The target is ImpE, a protein of an avirulence locus in Enterobacterales. Its site is a largely helical surface where leucines and aromatic side chains lie among lysines and other polar residues.

Target sequence: MNTTNLNELLKSSSLAEIQSDVIATLKAKPADTNARELLFKLYCLAGLWQKALLQLETLTKFAPDMTKQAELYKNLVLSETLREDVLAGKRDPGTLGNPLPEWAVLMQQANQHLHEGDYSQSEELREQALSQAPESAGENSSATPFSWIADSDSRIGPVCEFISAGGYRWVPFADVQLMTISKPKNITDLVWAPAQLTVNNKVWYGYIPARYPLSLDADNDTKLGLKTEWSQPADSLYIGSGRKMFITDQNEYALFDIEEFRFDVEKFGFDEQAN

Starting minibinder, 94 residues: MTDEERFDAFLEIRNAPGGGDPEEKLEEAREIAADFSPEARALIDVLADQAEDLEEKVRAVANASLLILAEPDNFDDEDEFEAYLRRFRDAYES

A model of the two together, with the target as the first chain:
């Protein structure tokens, strides 16, 4: 089970078979910690956070030496439940280095109206927020320039979602100097992408949620982040399930398409003025 | 109480936002679990016995009860599930 490589999992036709095999293993051998850890990861892929937490708790009962690793996983799973509340406008996001700007508070209000089905008010507040959000010019690791970047999901837009120091945070793209995203190497990287953000000349290590919260009927391709399913409850409102997407004035990128986004910090720096 | 209502109740006990008296939470958790099968209750007791303090015991009882409520989805019948609970307890105690 733990020898299943990422390429085999990404053949979406095998996901249900792998889950069935793991469950059968655990029925016969409840103390199999490798199978228990794999089941935890499969529940995370399915977006079944409470079931994932239960497997994680069970894992530490049989393998106490994994308690520290389990705490990292627990913080990631709990951040997903906080994230759902933030995206529904029910809770303020955390921050990273800078306080939450007023336009992001308007985004939260717009998200609450969206969650309540008040689409006209949501569109109005979101338009106000976006008119106030600073541009985030830069270039990607393929040297393609852009004048702005946003998340393609209307609930998120001009902020980068980031999990760091046990918290789910919104980091305005306008505050980011460098964003680095690691290619997935393990199953959990399909759920939480290891990432680094440079904000206020400090490097922060953490994770970008690799997928939008899954719809109840998400298929295996959507769970694996191989595609995004979009719903459009109103003309300007796009709500994703599955693969996280970025949009710039130049192009659209899936989360794992580009490893680096470098922003124009020199427009504020003395080096550019000395030039 | 329905199983969904029990599940939600154990989530609240485990997550305890706003705090509360751990002895009262433990009594509440055991009352909700009283209708579980004897094997399920025995497993809950074994998993909770390792707790070092009362707050840890409350979480252990709640987590074990949530497991009892969630795991039957993976089984075709109750006898298979009860046999699994015995294997689980035997493995944990060995």

All structures and binding outcomes here come from computation, and none from measurement. At the start, binder helix 1 meets target Gln50, and helix 3 touches target Lys61. Helix 4 runs past target Glu57, Leu54 and Lys51 toward Tyr43, while helix 5 covers target Lys27, Pro30 and Phe62. Each step makes substitutions in the parent, the best binder so far, and they carry forward only if the calculation favors them.

The first step is p.Phe7Trp in helix 1, where the phenylalanine only grazes target Gln50. The substitution is predicted to improve binding and enters the parent. Trp7 rests against target Gln50 and Leu54, probably because its larger ring spans the gap more fully.

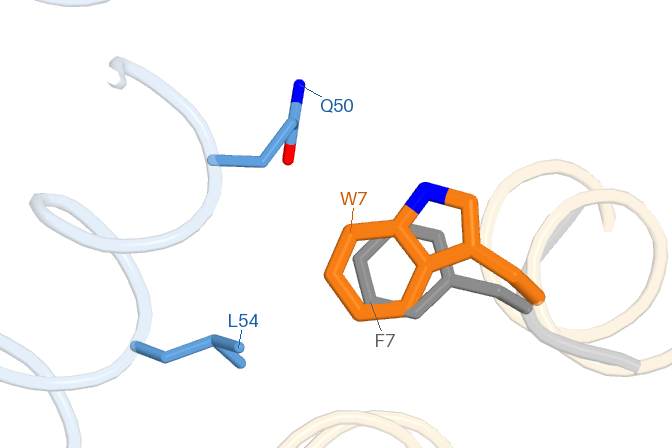
The p.Phe7Trp substitution beside target Gln50 and Leu54, with the old side chain gray, the new one orange and target residues blue. These views use one predicted model apiece and draw its polar contacts as dashes; the text follows the consensus of the predictions, so the two can differ.

Next, p.Leu47Ala shortens a helix 3 leucine that lies against target Lys61 and shares a backbone hydrogen bond with it. The calculation strongly disfavors this and finds no reliable binding arrangement. Alanine keeps the backbone groups, so lost side-chain packing is the likelier cause.

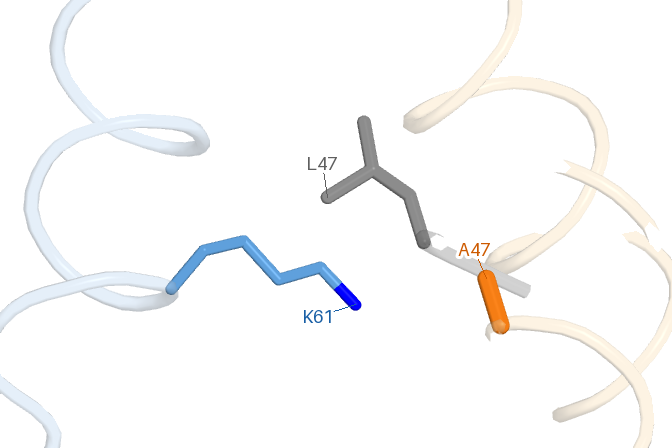
The p.Leu47Ala variant overlaid on the parent's pose, near target Lys61.

In helix 5, p.Arg87Glu reverses the charge of a residue that hydrogen-bonds to the backbone of target Lys27 and leans on target Pro30. Predicted binding is impaired. Glu87 still touches the proline, but the hydrogen bond goes, as does binder Leu11's contact with target Gln50. Glutamate's inability to donate to a backbone carbonyl may explain the cost.

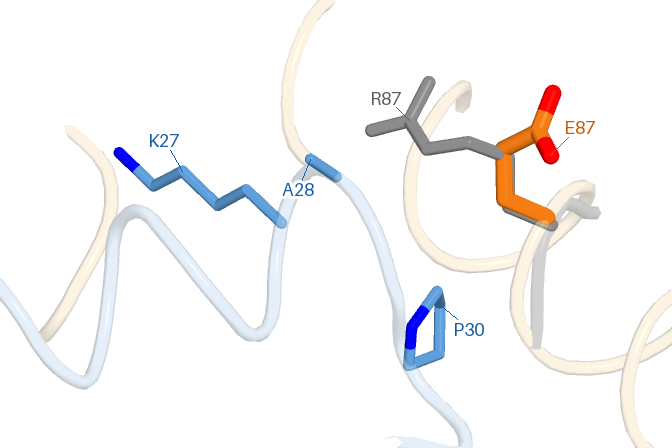
The p.Arg87Glu substitution with target Lys27, Ala28 and Pro30.

The fourth step combines p.Leu11Ile, p.Leu47Tyr and p.Glu71Arg. The leucines contact target Gln50 and Lys61 respectively, while Glu71, in helix 4, forms a salt bridge with target Arg36 and a hydrogen bond with target Gln55. The set is heavily disfavored, and no dependable complex emerges. Arginine facing arginine could be repulsive, though no single substitution can be blamed.

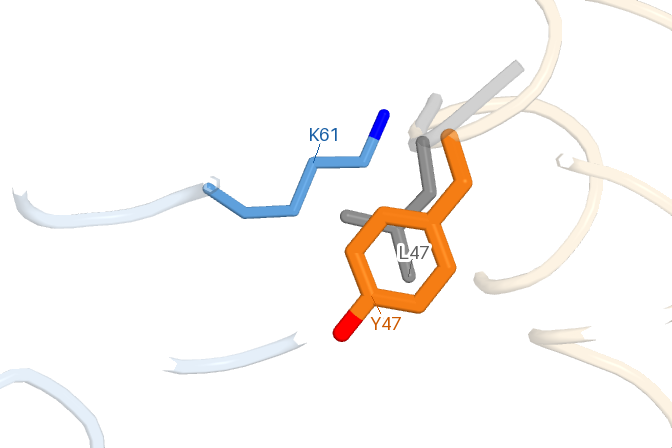
The p.Leu47Tyr substitution near target Lys61, overlaid on the parent's pose.

With p.Phe75Ala, the loop after helix 4 gives up a ring that lies against target Lys27. This is predicted to impair binding severely, leaving the binder's placement uncertain. The ring plausibly steadies the loop against the lysine's hydrocarbon stem.

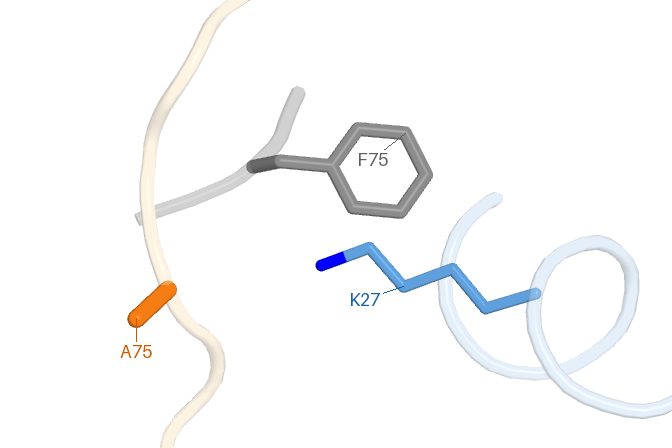
The p.Phe75Ala variant superposed on the parent's pose, beside target Lys27.

The sixth step, p.Leu47Ile, swaps the leucine beside target Lys61 for its isomer. It is strongly disfavored by the calculation, which cannot settle on a pose. Since neither alanine nor isoleucine serves, leucine's particular shape seems to matter, perhaps for the packing of helix 3 itself.

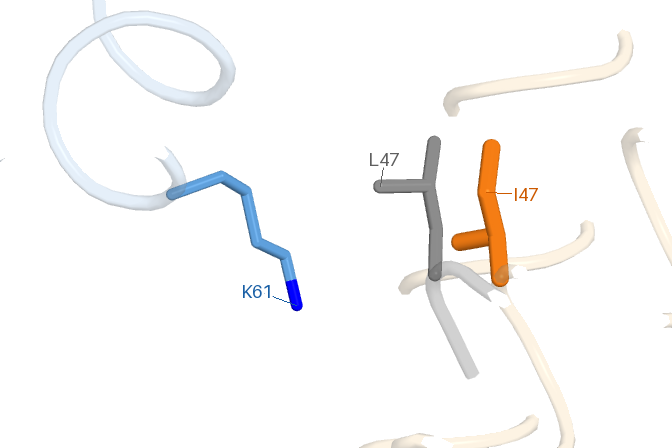
The p.Leu47Ile variant superposed on the parent's pose, beside target Lys61.

Then come p.Asp53Ser, p.Asp73Glu and p.Phe88Leu. Binder Asp53 is a loop residue with no lasting target contact, Asp73 in helix 4 pairs with target Lys51, and Phe88 in helix 5 covers target Pro30, Thr58 and Phe62. Predicted binding falls sharply. The binder shifts, none of the new residues holds on to the target, and contacts with target Gln50, Glu57 and Lys61 are lost. The contacts do not reveal which substitution drives the move.

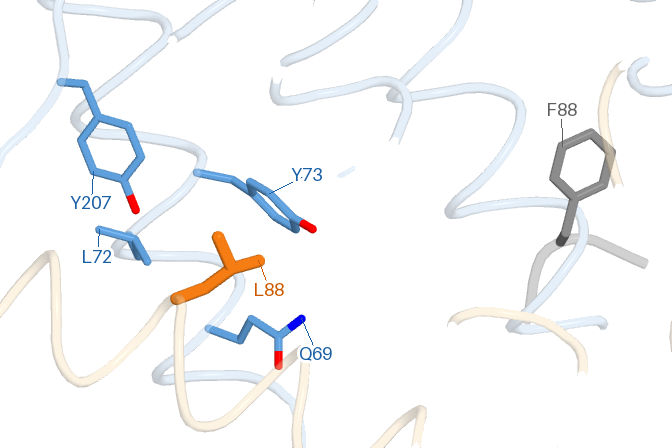
The p.Phe88Leu substitution with target Gln69, Leu72, Tyr73 and Tyr207, the parent overlaid on the variant's pose.

The eighth step joins p.Ala60Leu and p.Leu67Phe in helix 4 with p.Arg87Asp. Binder Ala60 has no consistent partner, Leu67 brushes target Leu54, Gln55 and Thr58, and Arg87 engages target Lys27 and Pro30. The calculation disfavors the trio by a wide margin and gives no trustworthy pose. Crowding by the larger side chains and loss of the arginine's hydrogen bond are both possible causes.

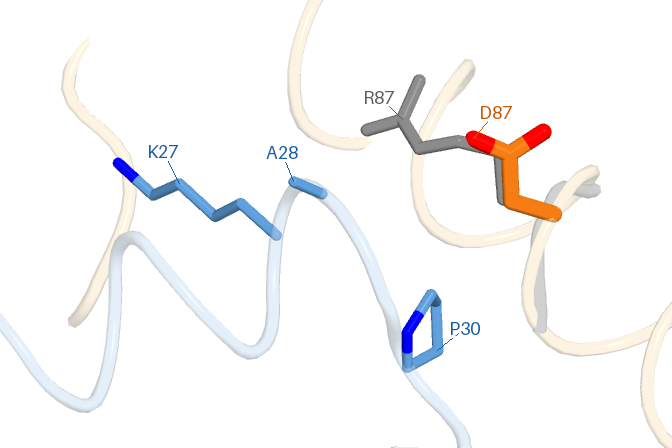
The p.Arg87Asp substitution with target Lys27, Ala28 and Pro30.

Polar residues replace hydrophobic ones in p.Trp7Asn, p.Leu11Gln and p.Leu67Arg. In the parent, Trp7 and Leu11 meet target Gln50, Trp7 also reaches target Leu54, and Leu67 skims the same target helix. A large impairment of binding is predicted, with no well-defined complex. Together the substitutions probably strip nonpolar cover from around target Leu54.

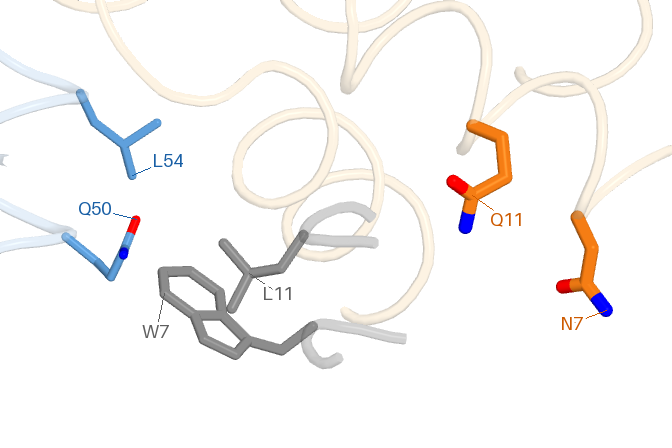
The p.Trp7Asn and p.Leu11Gln substitutions on the parent's pose, with target Gln50 and Leu54.

The tenth step makes p.Arg14Gln, at a helix 1 residue hydrogen-bonded to target Gln50, along with p.Asp73Glu opposite target Lys51 and p.Phe88Leu over target Pro30, Thr58 and Phe62. Favored by the calculation, this variant becomes the parent. Gln14 keeps the hydrogen bond, Glu73 keeps the salt bridge, and Leu88 retains target Pro30 and Phe62. Binder Arg59 gains a salt bridge with target Glu57, which may help, while Leu47 loses its backbone hydrogen bond. Two of these substitutions also appear in the seventh step, so the contrast points to p.Asp53Ser, p.Arg14Gln or both.

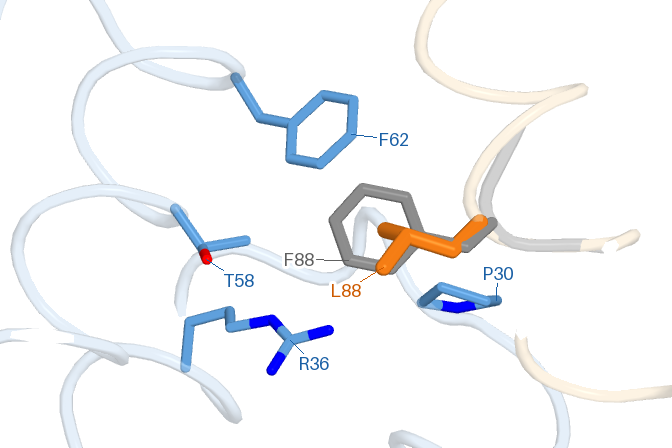
The p.Phe88Leu substitution among target Pro30, Arg36, Thr58 and Phe62.

Next are p.Glu71Asp, p.Ala91Trp and p.Tyr92Gln. Here binder Glu71 hydrogen-bonds to target Gln55, while Ala91 and Tyr92, late in helix 5, touch target Phe62, the tyrosine also meeting target Lys61. The combination is predicted to impair binding greatly, and no credible pose remains. Shorter reach, added bulk and a lost ring could each contribute.

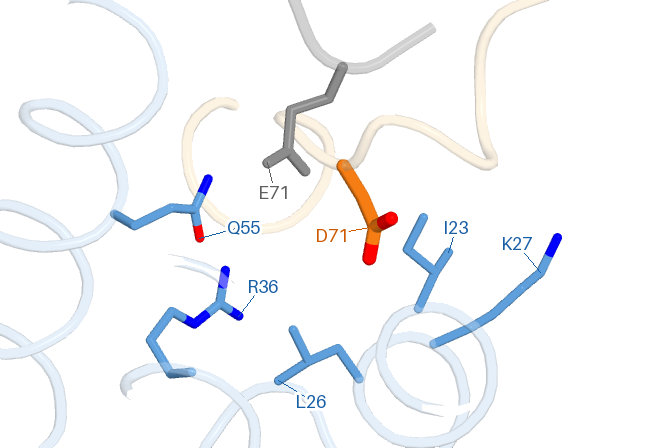
The p.Glu71Asp substitution with target residues including Arg36 and Gln55.

At the end of helix 4, p.Asn74Trp replaces a residue that touches target Ile23, hydrogen-bonds to target Tyr43 and makes a backbone hydrogen bond with target Lys27. The calculation favors it, and it carries forward. Trp74 preserves those interactions and adds packing against target Leu26 and Leu39. The indole apparently fills a hydrophobic recess while still offering a donor, outweighing the lost links from binder Gln14 to target Gln50 and binder Glu80 to target Lys27.

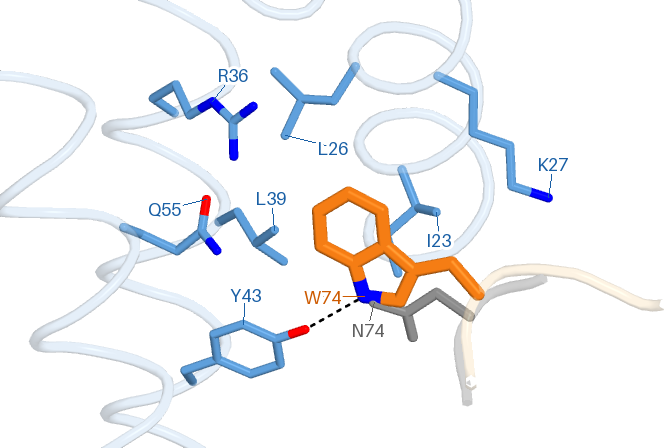
The p.Asn74Trp substitution among target Ile23, Leu26, Lys27, Leu39 and Tyr43.

Three leucines change in p.Leu66His, p.Leu67Asn and p.Leu88Ile. The first sits on target Leu54, the second lightly touches target Leu54 and Thr58, and the third meets target Pro30 and Phe62. This step is strongly disfavored. His66 and Asn67 both contact target Leu54, as Trp7 now does, and Ile88 keeps the leucine's partners. However, binder Leu11, Glu71 and Trp74 lose their contacts with target Gln50, Arg36 and Leu26 respectively. Burying polar groups against a leucine may be part of the penalty.

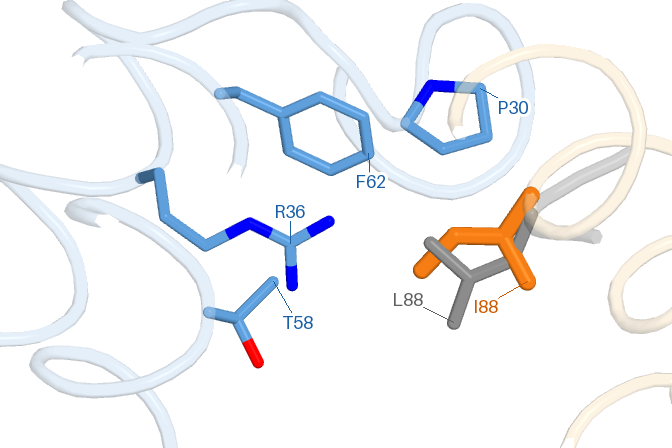
The p.Leu88Ile substitution among target Pro30, Arg36, Thr58 and Phe62.

The substitution p.Phe75Lys puts a positive charge where the loop's ring rests on target Lys27. It is predicted to impair binding. Lys75 scarcely reaches that lysine, and binder Asn63 and Glu71 lose their links to target Glu57 and Arg36, although Trp7, Gln14 and Trp74 gain contacts. As with alanine, the missing ring is the likely cost.

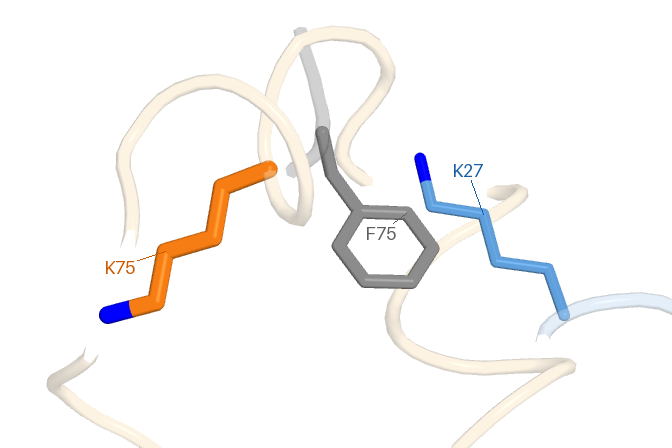
The p.Phe75Lys substitution beside target Lys27.

The fifteenth step brings p.Glu71Gln, p.Trp74Met and p.Arg87Asn. The parent's glutamate engages target Arg36 and Gln55, its tryptophan fills the recess by target Tyr43, and its arginine bonds to the backbone of target Lys27. The calculation weighs heavily against the set. Gln71 only grazes its partners, Met74 keeps just target Ile23 and Leu39, and Asn87 keeps just target Pro30. Gains elsewhere, including binder Glu80's restored salt bridge with target Lys27, seem too small to offset the lost polar bonds.

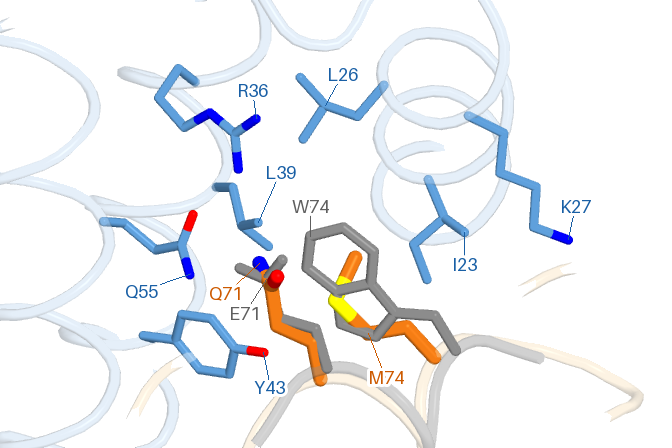
The p.Trp74Met and p.Glu71Gln substitutions with target Ile23, Arg36, Leu39, Tyr43 and Gln55.

The best design overall comes from the twelfth step and carries p.Phe7Trp, p.Arg14Gln, p.Asp73Glu, p.Asn74Trp and p.Phe88Leu. It is predicted to bind far better than the start, with a confidently modelled interface.

Final sequence: MTDEERWDAFLEIQNAPGGGDPEEKLEEAREIAADFSPEARALIDVLADQAEDLEEKVRAVANASLLILAEPEWFDDEDEFEAYLRRLRDAYES

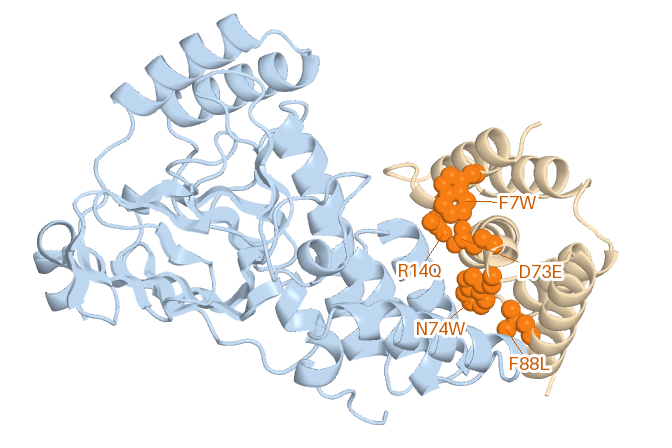
The final complex, with the target pale blue, the binder pale orange and side chains that differ from the start as orange spheres.

For this target, the predictions favor tryptophan at binder position 74, combining packing on target Ile23, Leu26 and Leu39 with a hydrogen bond to target Tyr43, and another at position 7 by target Gln50. Single substitutions also support keeping binder Phe75 against target Lys27, Arg87 as a donor to that lysine's backbone, and Leu47, even though it ends with no steady target contact.

Less directly, the models favor acidic residues at binder positions 71 and 73 facing target Arg36 and Lys51, leucines at 66 and 67 near target Leu54, and nonpolar or aromatic side chains at 88, 91 and 92 around target Phe62. Binder Glu56 and Arg59 add salt bridges with target Lys61 and Glu57. The predictions argue against an acid at binder position 87, removing the ring at 75, reshaping 47 and, on the evidence of combined substitutions only, placing polar groups over target Leu54.